# Editing a nanobody against holo-[acyl-carrier-protein] synthase

Target, bacterial holo-[acyl-carrier-protein] synthase: MIRGIGIDIIEVARIEANIHKYGQKFLDKVFTEEEQKYCQSFRQSSKNFAGRFAAKEAVVKALGTGLTGGLSWTDLAILNNEQGKPYLALTDTFKKHFKNPLIHISISHCQEYATATAIWEE

Starting nanobody, numbered sequentially along its chain: EVQLVESGGGLVQAGGSLRLSCAASGFDVFLYITGWYRQAPGKQRVVVASISLLGTTNYSNSVKGRFTISRDNAKNTVYLQMNSLKPEDTAVYYCAKPDGIVLVLTLETVDYWGQGTQVTVSS

Structure prediction before any mutation:
């Protein structure tokens, strides 16, 4: 049973501008160290960061309540398996807060935009 | 300790302008959605404008085109530029933020308020 659906679309340039203006402080607030390492391995890292942020926003929309109780953006991570496929990784704190949620994501981007969907399932 | 201190209110004639400032301490304004609310006499507080983590702005229909929210991260301050003021803009204006991560400001999502600054628009 689907409990929630979220979709997000963001401009890649907006992510790039935030990285340029705020640097590591912005990156550390929003992305885990592992996410940063992966995204920065690409020449056009802003697209990868944008896709991950869109996915995180889509998850928050699907949950519908925001992230409260001490949760942060880094309690969600979009990681890649050995074949490069993205998947959602959640901290134990996040899992405890939402009672081990089953959440599916999909990410797409083009030159100017990144979009993501999230489906929260029972 | 999170603190929000509003300033810049006052008395102004209809058609005039004011700029409100919200000096924040205890957090970085660019890391949270923040916004301005107002409370007219005898009414509930309502959202006027918000600015997201990525800088996306939203406005209530009653102020769209007249008010502009902005922030200065070096000064850790959020601003509300109010132009073409009308008597119905008369209210106490509050700066606000949630404690957690939310994508939309509502009355229910705000955890921290400033003391408020009075704006009075005479006809």
């Amino acid at each position: 049973m689907i409990r929630g659906i979220g979709i997000d679309i963001i401009e890649v340039a907006r992510i790039e501008a935030n990285i340029h203006k705020y640097g590591q402080k912005f990156l550390d607030k929003v992305f885990t160290e592992e996410e940063q390492k992966y995204c920065q391995s690409f020449r056009q890292s802003s697209k990868n960061f944008a896709g991950r942020f869109a996915a995180k926003e889509a998850v928050v929309k699907a949950l519908g309540t925001g992230l409260t109780g001490g949760l942060s953006w880094t309690d969600l991570a979009i990681l890649n398996n050995e074949q490069g496929k993205p998947y959602l990784a959640l901290t134990d704190t996040f899992k405890k807060h939402f009672k081990n949620p089953l959440i599916h994501i999909s990410i797409s981007h083009c030159q100017e935009y990144a979009t993501a969907t999230a489906i929260w399932e029972e | 300790e999170v603190q929000l201190v509003e300033s810049g209110g006052g008395l102004v004639q209809a058609g005039g302008s004011l700029r409100l400032s919200c000096a924040a301490s205890g957090f970085d304004v660019f890391l949270y959605i923040t916004g301005w609310y107002r409370q007219a006499p005898g009414k509930q507080r309502v959202v006027v404008a918000s600015i997201s983590l990525l800088g996306t702005t939203n406005y209530s229909n009653s102020v769209k085109g007249r008010f502009t929210i902005s922030r200065d991260n070096a000064k850790n301050t959020v601003y509300l530029q109010m132009n073409s003021l009308k008597p119905e803009d008369t209210a106490v204006y509050y700066c606000a933020k949630p404690d957690g991560i939310v994508l939309v400001l509502t009355l229910e999502t705000v955890d921290y308020w400033g003391q408020g600054t009075q704006v009075t628009v005479s006809s």

All structures and outcomes here are computed predictions, unverified by measurement.

## Step 1

Problem: In the model, does editing binder leucine 53 to asparagine and isoleucine 101 to leucine tighten or loosen the complex?

Solution: It loosens the modelled complex greatly, so the starting design remains the current lead. No reliable pose emerges. Binder Leu53 rests against target Phe26, Val30, Phe53 and Trp73, an oily patch that probably suits polar asparagine poorly, though either edit could be responsible.

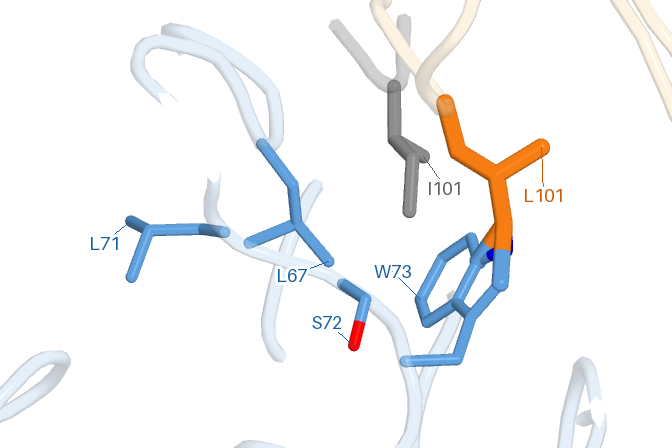
Isoleucine 101 to leucine, old side chain gray and new orange, with target Leu67, Ser72 and Trp73 in blue. Only one of the repeated predictions is pictured each time, with dashes for its possible hydrogen bonds; the text follows the consensus of the predictions, so the two can differ.

## Step 2

Problem: Gain, loss or no change from threonine 56 to arginine and aspartate 99 to asparagine?

Solution: A predicted gain, and both edits carry forward. Binder Thr56 only grazes target Arg14, whereas Arg56 lies against it and forms a salt bridge with target Glu11, perhaps outweighing the repulsion between arginines. Binder position 99 gains just a faint touch on target Thr68.

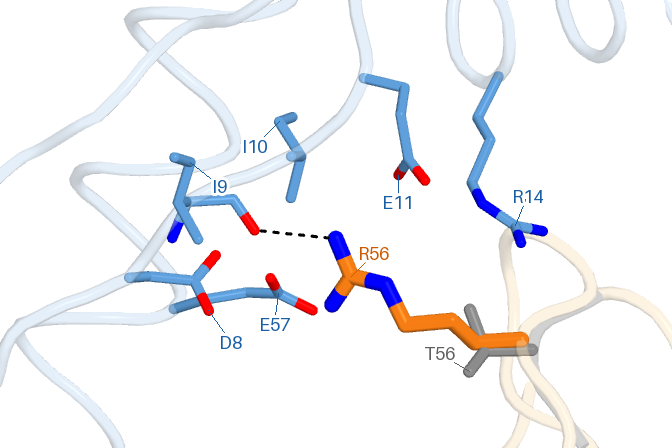
Threonine 56 to arginine, with target Glu11 and Arg14.

## Step 3

Problem: Does changing phenylalanine 30 to valine and isoleucine 101 to valine make a better binder than the current lead?

Solution: Yes, a far better predicted binder, which becomes the current lead. Binder Val30 keeps target Tyr22 but releases Lys25. Binder Val101 retains isoleucine's backbone hydrogen bond to target Leu67 and its packing against Leu67, Ser72 and Trp73.

The smaller side chains may let the nanobody settle more closely: its Leu53 and Asn73 gain hydrogen bonds to target Asn18 and Lys25 respectively, and its Leu103 reaches target Trp73.

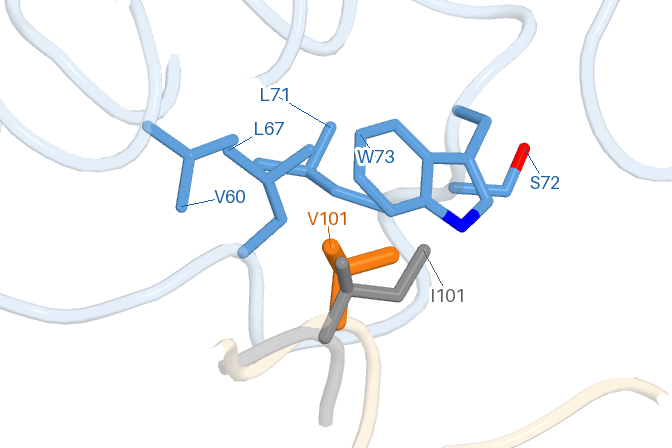
Isoleucine 101 to valine, with target Leu67, Ser72 and Trp73.

## Step 4

Problem: Is tyrosine 32 to phenylalanine with leucine 103 to phenylalanine an upgrade?

Solution: No, it is a large predicted downgrade. Without its hydroxyl, binder residue 32 still touches target Lys29 but loses their hydrogen bond. Binder Phe103 keeps leucine's neighbours, target Glu57, Val60, Lys61 and Trp73, although its rigid ring may fit them less well.

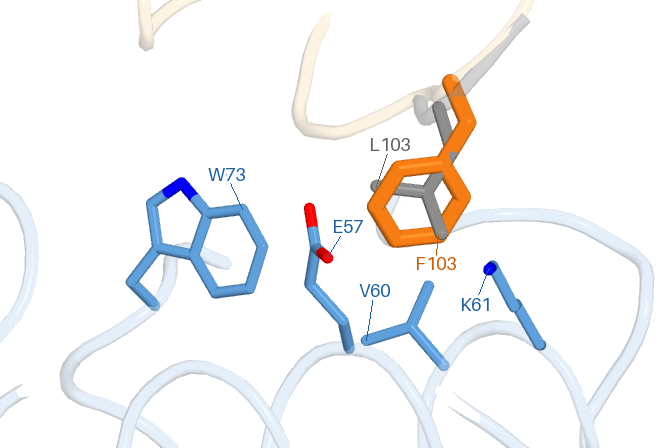
Leucine 103 to phenylalanine, with target Glu57, Val60, Lys61 and Trp73.

## Step 5

Problem: Do tyrosine 32 to glutamine and valine 101 to tryptophan tighten or loosen the complex?

Solution: They loosen the modelled complex. Binder Gln32 scarcely reaches target Lys29. Binder Trp101 adds target Lys56, Val60 and Leu76, but its backbone bond moves from Leu67 to Leu71. Binder Leu53 also shifts, losing target Asn18 and Phe53, so the bulky ring may gain contacts by unsettling others.

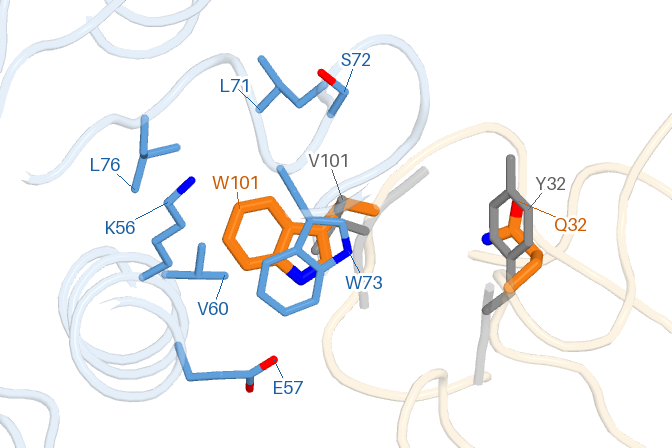
Valine 101 to tryptophan and tyrosine 32 to glutamine, with target Val60, Leu71 and Trp73.

## Step 6

Problem: Gain, loss or no change from leucine 31 to isoleucine and arginine 56 to glycine?

Solution: A large predicted loss, with no dependable pose. Glycine cannot replace arginine's contacts with target Glu11 and Arg14. Isoleucine branches closer to the backbone than leucine, which may spoil the fit against target Lys25, Phe26 and Lys29.

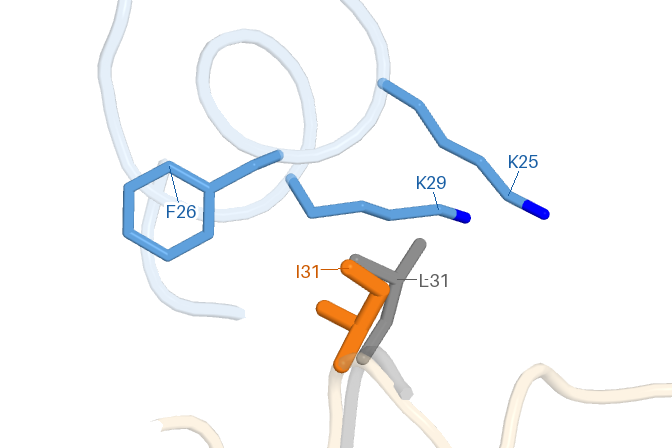
Leucine 31 to isoleucine, with target Lys25, Phe26 and Lys29.

## Step 7

Problem: Does the version with tyrosine 32 to valine and valine 101 to threonine bind better than the current lead?

Solution: No, it is predicted to bind far more poorly, and its placement is uncertain. Valine cannot supply tyrosine's hydrogen bond to target Lys29, and threonine would bring a possibly unwelcome hydroxyl beside target Leu67 and Trp73.

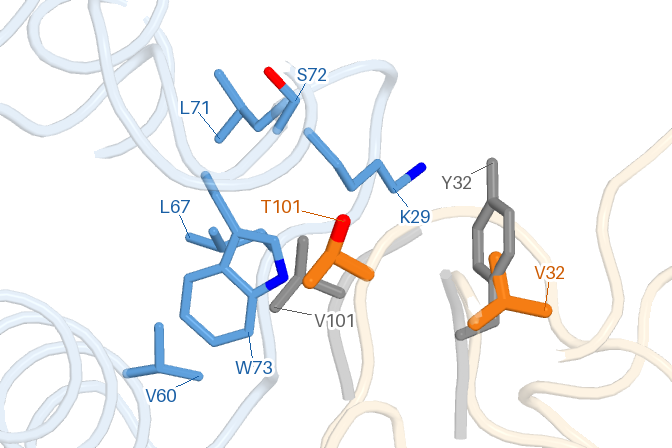
Valine 101 to threonine and tyrosine 32 to valine, with target Lys29, Leu67 and Trp73.

## Step 8

Problem: Is asparagine 99 to serine with glycine 100 to isoleucine an upgrade?

Solution: No, it is a steep predicted downgrade, without a trustworthy pose. Both original residues merely brush the target loop around Leu67, so contacts do not explain this. Glycine may allow a backbone shape that isoleucine resists.

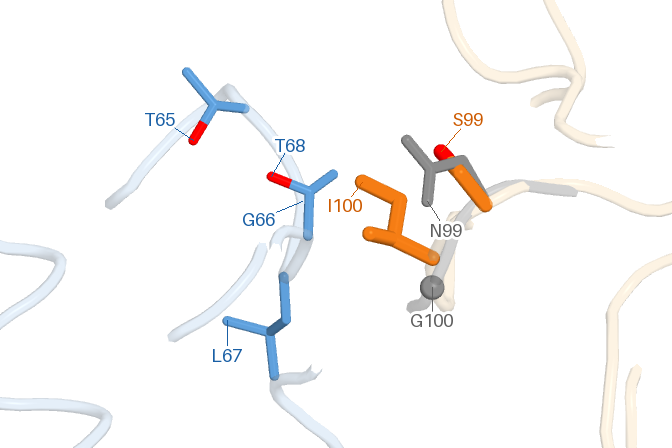
Glycine 100 to isoleucine and asparagine 99 to serine, overlaid on the earlier pose, with target Leu67 and Thr68.

## Step 9

Problem: Do leucine 54 to histidine and glycine 55 to tyrosine tighten or loosen the complex?

Solution: They loosen the modelled complex greatly, leaving its arrangement uncertain. Binder Leu54 nestles among target Arg14, Ile15, Asn18, Phe26 and Phe53, where histidine may be too polar. Tyrosine could also crowd the spot where binder Gly55 skims target Arg14.

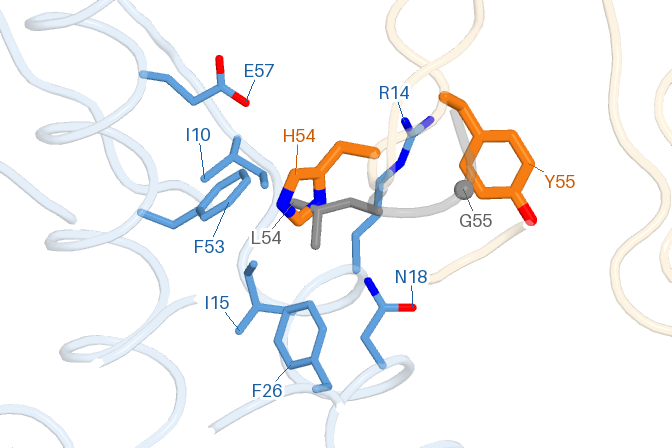
Leucine 54 to histidine and glycine 55 to tyrosine, with target Arg14, Ile15 and Phe53.

## Step 10

Problem: Gain, loss or no change from glycine 100 to alanine and valine 101 to glycine?

Solution: A heavy predicted loss, with no convincing pose. Removing valine's side chain probably forfeits packing against target Leu67, Ser72 and Trp73, while alanine may restrict the binder loop.

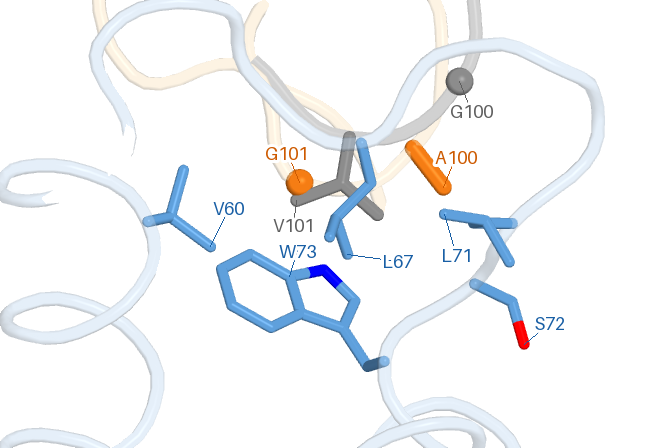
Valine 101 to glycine and glycine 100 to alanine, with target Leu67 and Trp73.

## Step 11

Problem: Do asparagine 99 to leucine and valine 101 to tryptophan make a better binder?

Solution: No, a far poorer one in the model, which cannot place it reliably. Tryptophan may again be too bulky for valine's seat beside target Leu67 and Trp73. Binder Asn99 has little contact to lose, though replacing it could alter the loop.

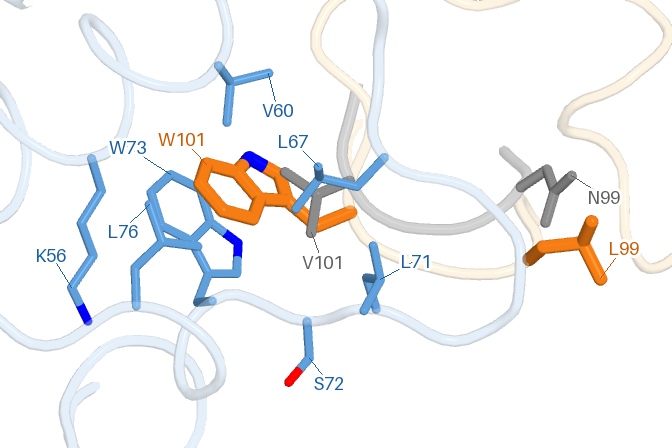
Valine 101 to tryptophan and asparagine 99 to leucine, with target Leu67, Leu71 and Trp73.

## Step 12

Problem: Is leucine 54 to methionine with arginine 56 to isoleucine an upgrade?

Solution: Yes, it is a predicted upgrade and becomes the current lead. Binder Met54 keeps leucine's contacts and adds target Ile10, suggesting that its longer, flexible chain fills the pocket better. Binder Ile56 gives up the salt bridge to target Glu11 but still leans on Arg14, now without charge repulsion. Binder Asp28 also gains packing against target Lys25.

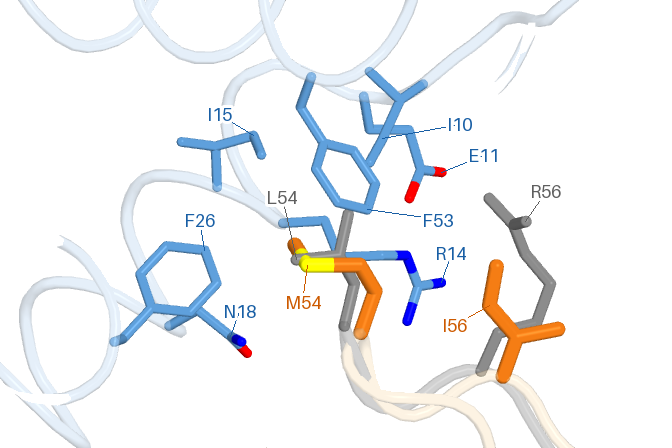
Leucine 54 to methionine and arginine 56 to isoleucine, with target Ile10, Glu11 and Arg14.

## Step 13

Problem: Do aspartate 28 to glycine and leucine 53 to valine tighten or loosen the complex?

Solution: They loosen the modelled complex sharply, and no clear pose remains. Glycine cannot form the salt bridge to target Lys25, and valine may fall short of target Phe26, Phe53 and Trp73.

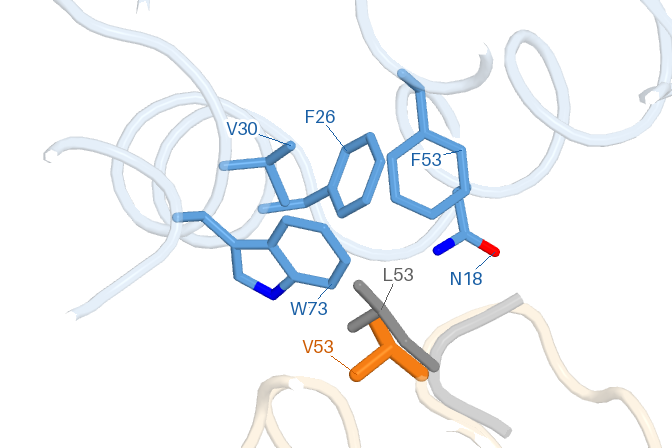
Leucine 53 to valine, overlaid on the earlier pose, with target Phe26, Phe53 and Trp73.

## Step 14

Problem: Gain, loss or no change from editing binder valine 30 to isoleucine and leucine 31 to glutamine?

Solution: A large predicted loss, with the placement unresolved. Polar glutamine probably substitutes poorly for leucine against target Phe26 and the long chains of Lys25 and Lys29. Isoleucine's extra bulk beside target Tyr22 may contribute.

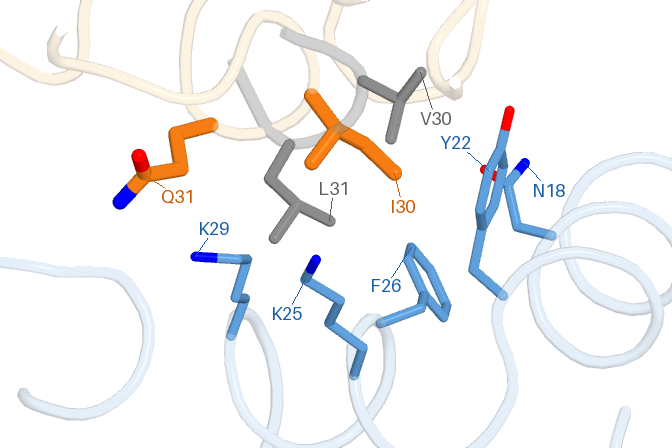
Leucine 31 to glutamine and valine 30 to isoleucine, with target Tyr22, Phe26 and Lys29.

## Step 15

Problem: Does the version with isoleucine 56 to aspartate and leucine 103 to glutamate bind better than the current lead?

Solution: No, its predicted binding is far poorer. Binder Asp56 trades packing for a salt bridge with target Arg14. Binder Glu103 keeps target Lys61 but loses Val60 and Glu57, whose like charge may repel it. Binder Leu53 also loses its hydrogen bond to target Asn18 and its contact with Trp73.

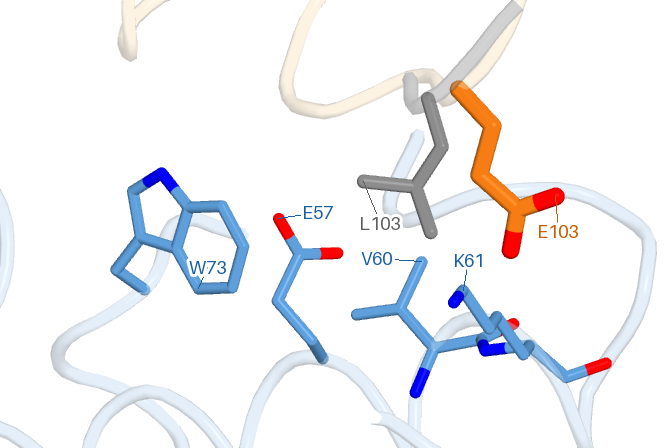
Leucine 103 to glutamate, with target Glu57, Val60 and Lys61.

## Step 16

Problem: Is editing binder valine 30 to phenylalanine and valine 101 to isoleucine an upgrade?

Solution: No, reversing step 3 is a large predicted downgrade. Binder Ile101 keeps valine's contacts and Phe30 adds target Phe26, but binder Asp28, Leu31 and Tyr32 each lose packing. The ring may displace its neighbours, though the two edits are not tested separately.

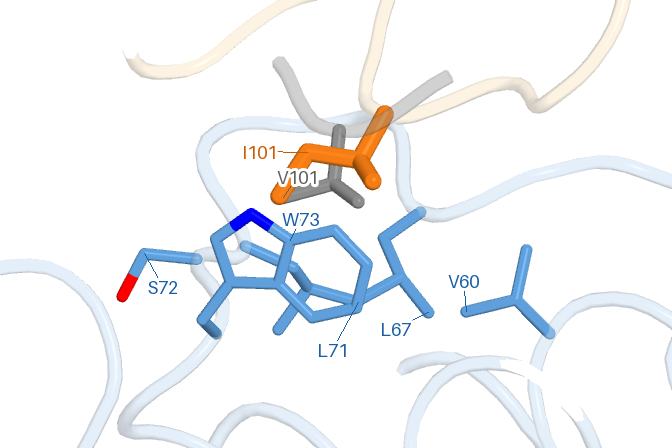
Valine 101 to isoleucine, with target Leu67, Ser72 and Trp73.

## Step 17

Problem: Do methionine 54 to glutamine and glycine 100 to methionine tighten or loosen the complex?

Solution: They loosen the modelled complex greatly, leaving no credible pose. Glutamine resembles methionine in length, but its amide probably suits target Ile10, Ile15, Phe26 and Phe53 poorly. Replacing binder Gly100, which hardly meets target Leu67, may again distort the binder loop.

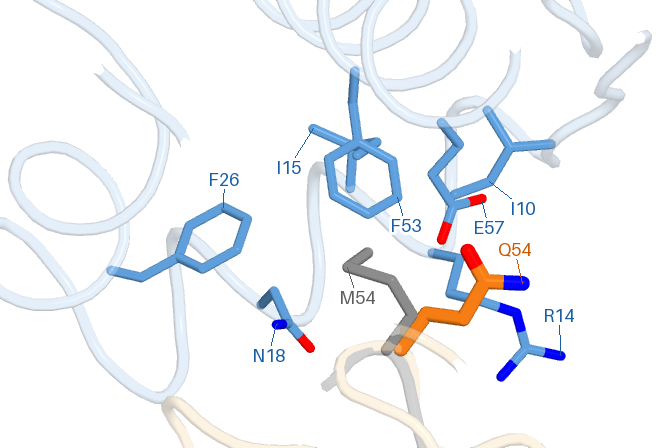
Methionine 54 to glutamine, overlaid on the earlier pose, with target Ile10, Ile15, Phe26 and Phe53.

## What this target wants

The best design comes from step 12 and is predicted to bind far better than the start. It carries phenylalanine 30 to valine, leucine 54 to methionine, threonine 56 to isoleucine, aspartate 99 to asparagine and isoleucine 101 to valine.

Final sequence: EVQLVESGGGLVQAGGSLRLSCAASGFDVVLYITGWYRQAPGKQRVVVASISLMGITNYSNSVKGRFTISRDNAKNTVYLQMNSLKPEDTAVYYCAKPNGVVLVLTLETVDYWGQGTQVTVSS

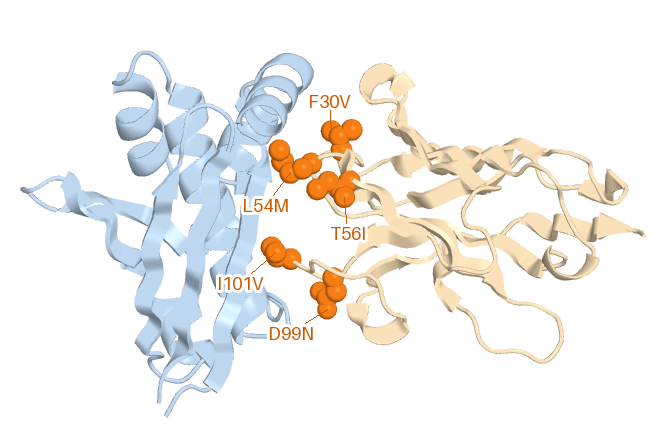
The whole final complex, target pale blue and binder pale orange, with side chains that differ from the start as orange spheres.

Because edits come in pairs, preferences at single positions are inferences. The predictions favor a hydrophobic core, with binder Leu53 and Met54 against target Phe26 and Phe53, binder Leu31 beside target Phe26, and binder Leu103 on target Val60. They favor compact valines at binder positions 30 and 101, and a side chain at 56, such as isoleucine, that lies along target Arg14.

Around this core, the favored design keeps binder Asp28 paired with target Lys25, hydrogen bonds from binder Tyr32 and Asn73 to target Lys29 and Lys25, and the backbone bond from binder Val101 to target Leu67. The predictions argue against polar replacements in the core, large rings at binder positions 30, 101 and 103, and any side chain in place of binder Gly100.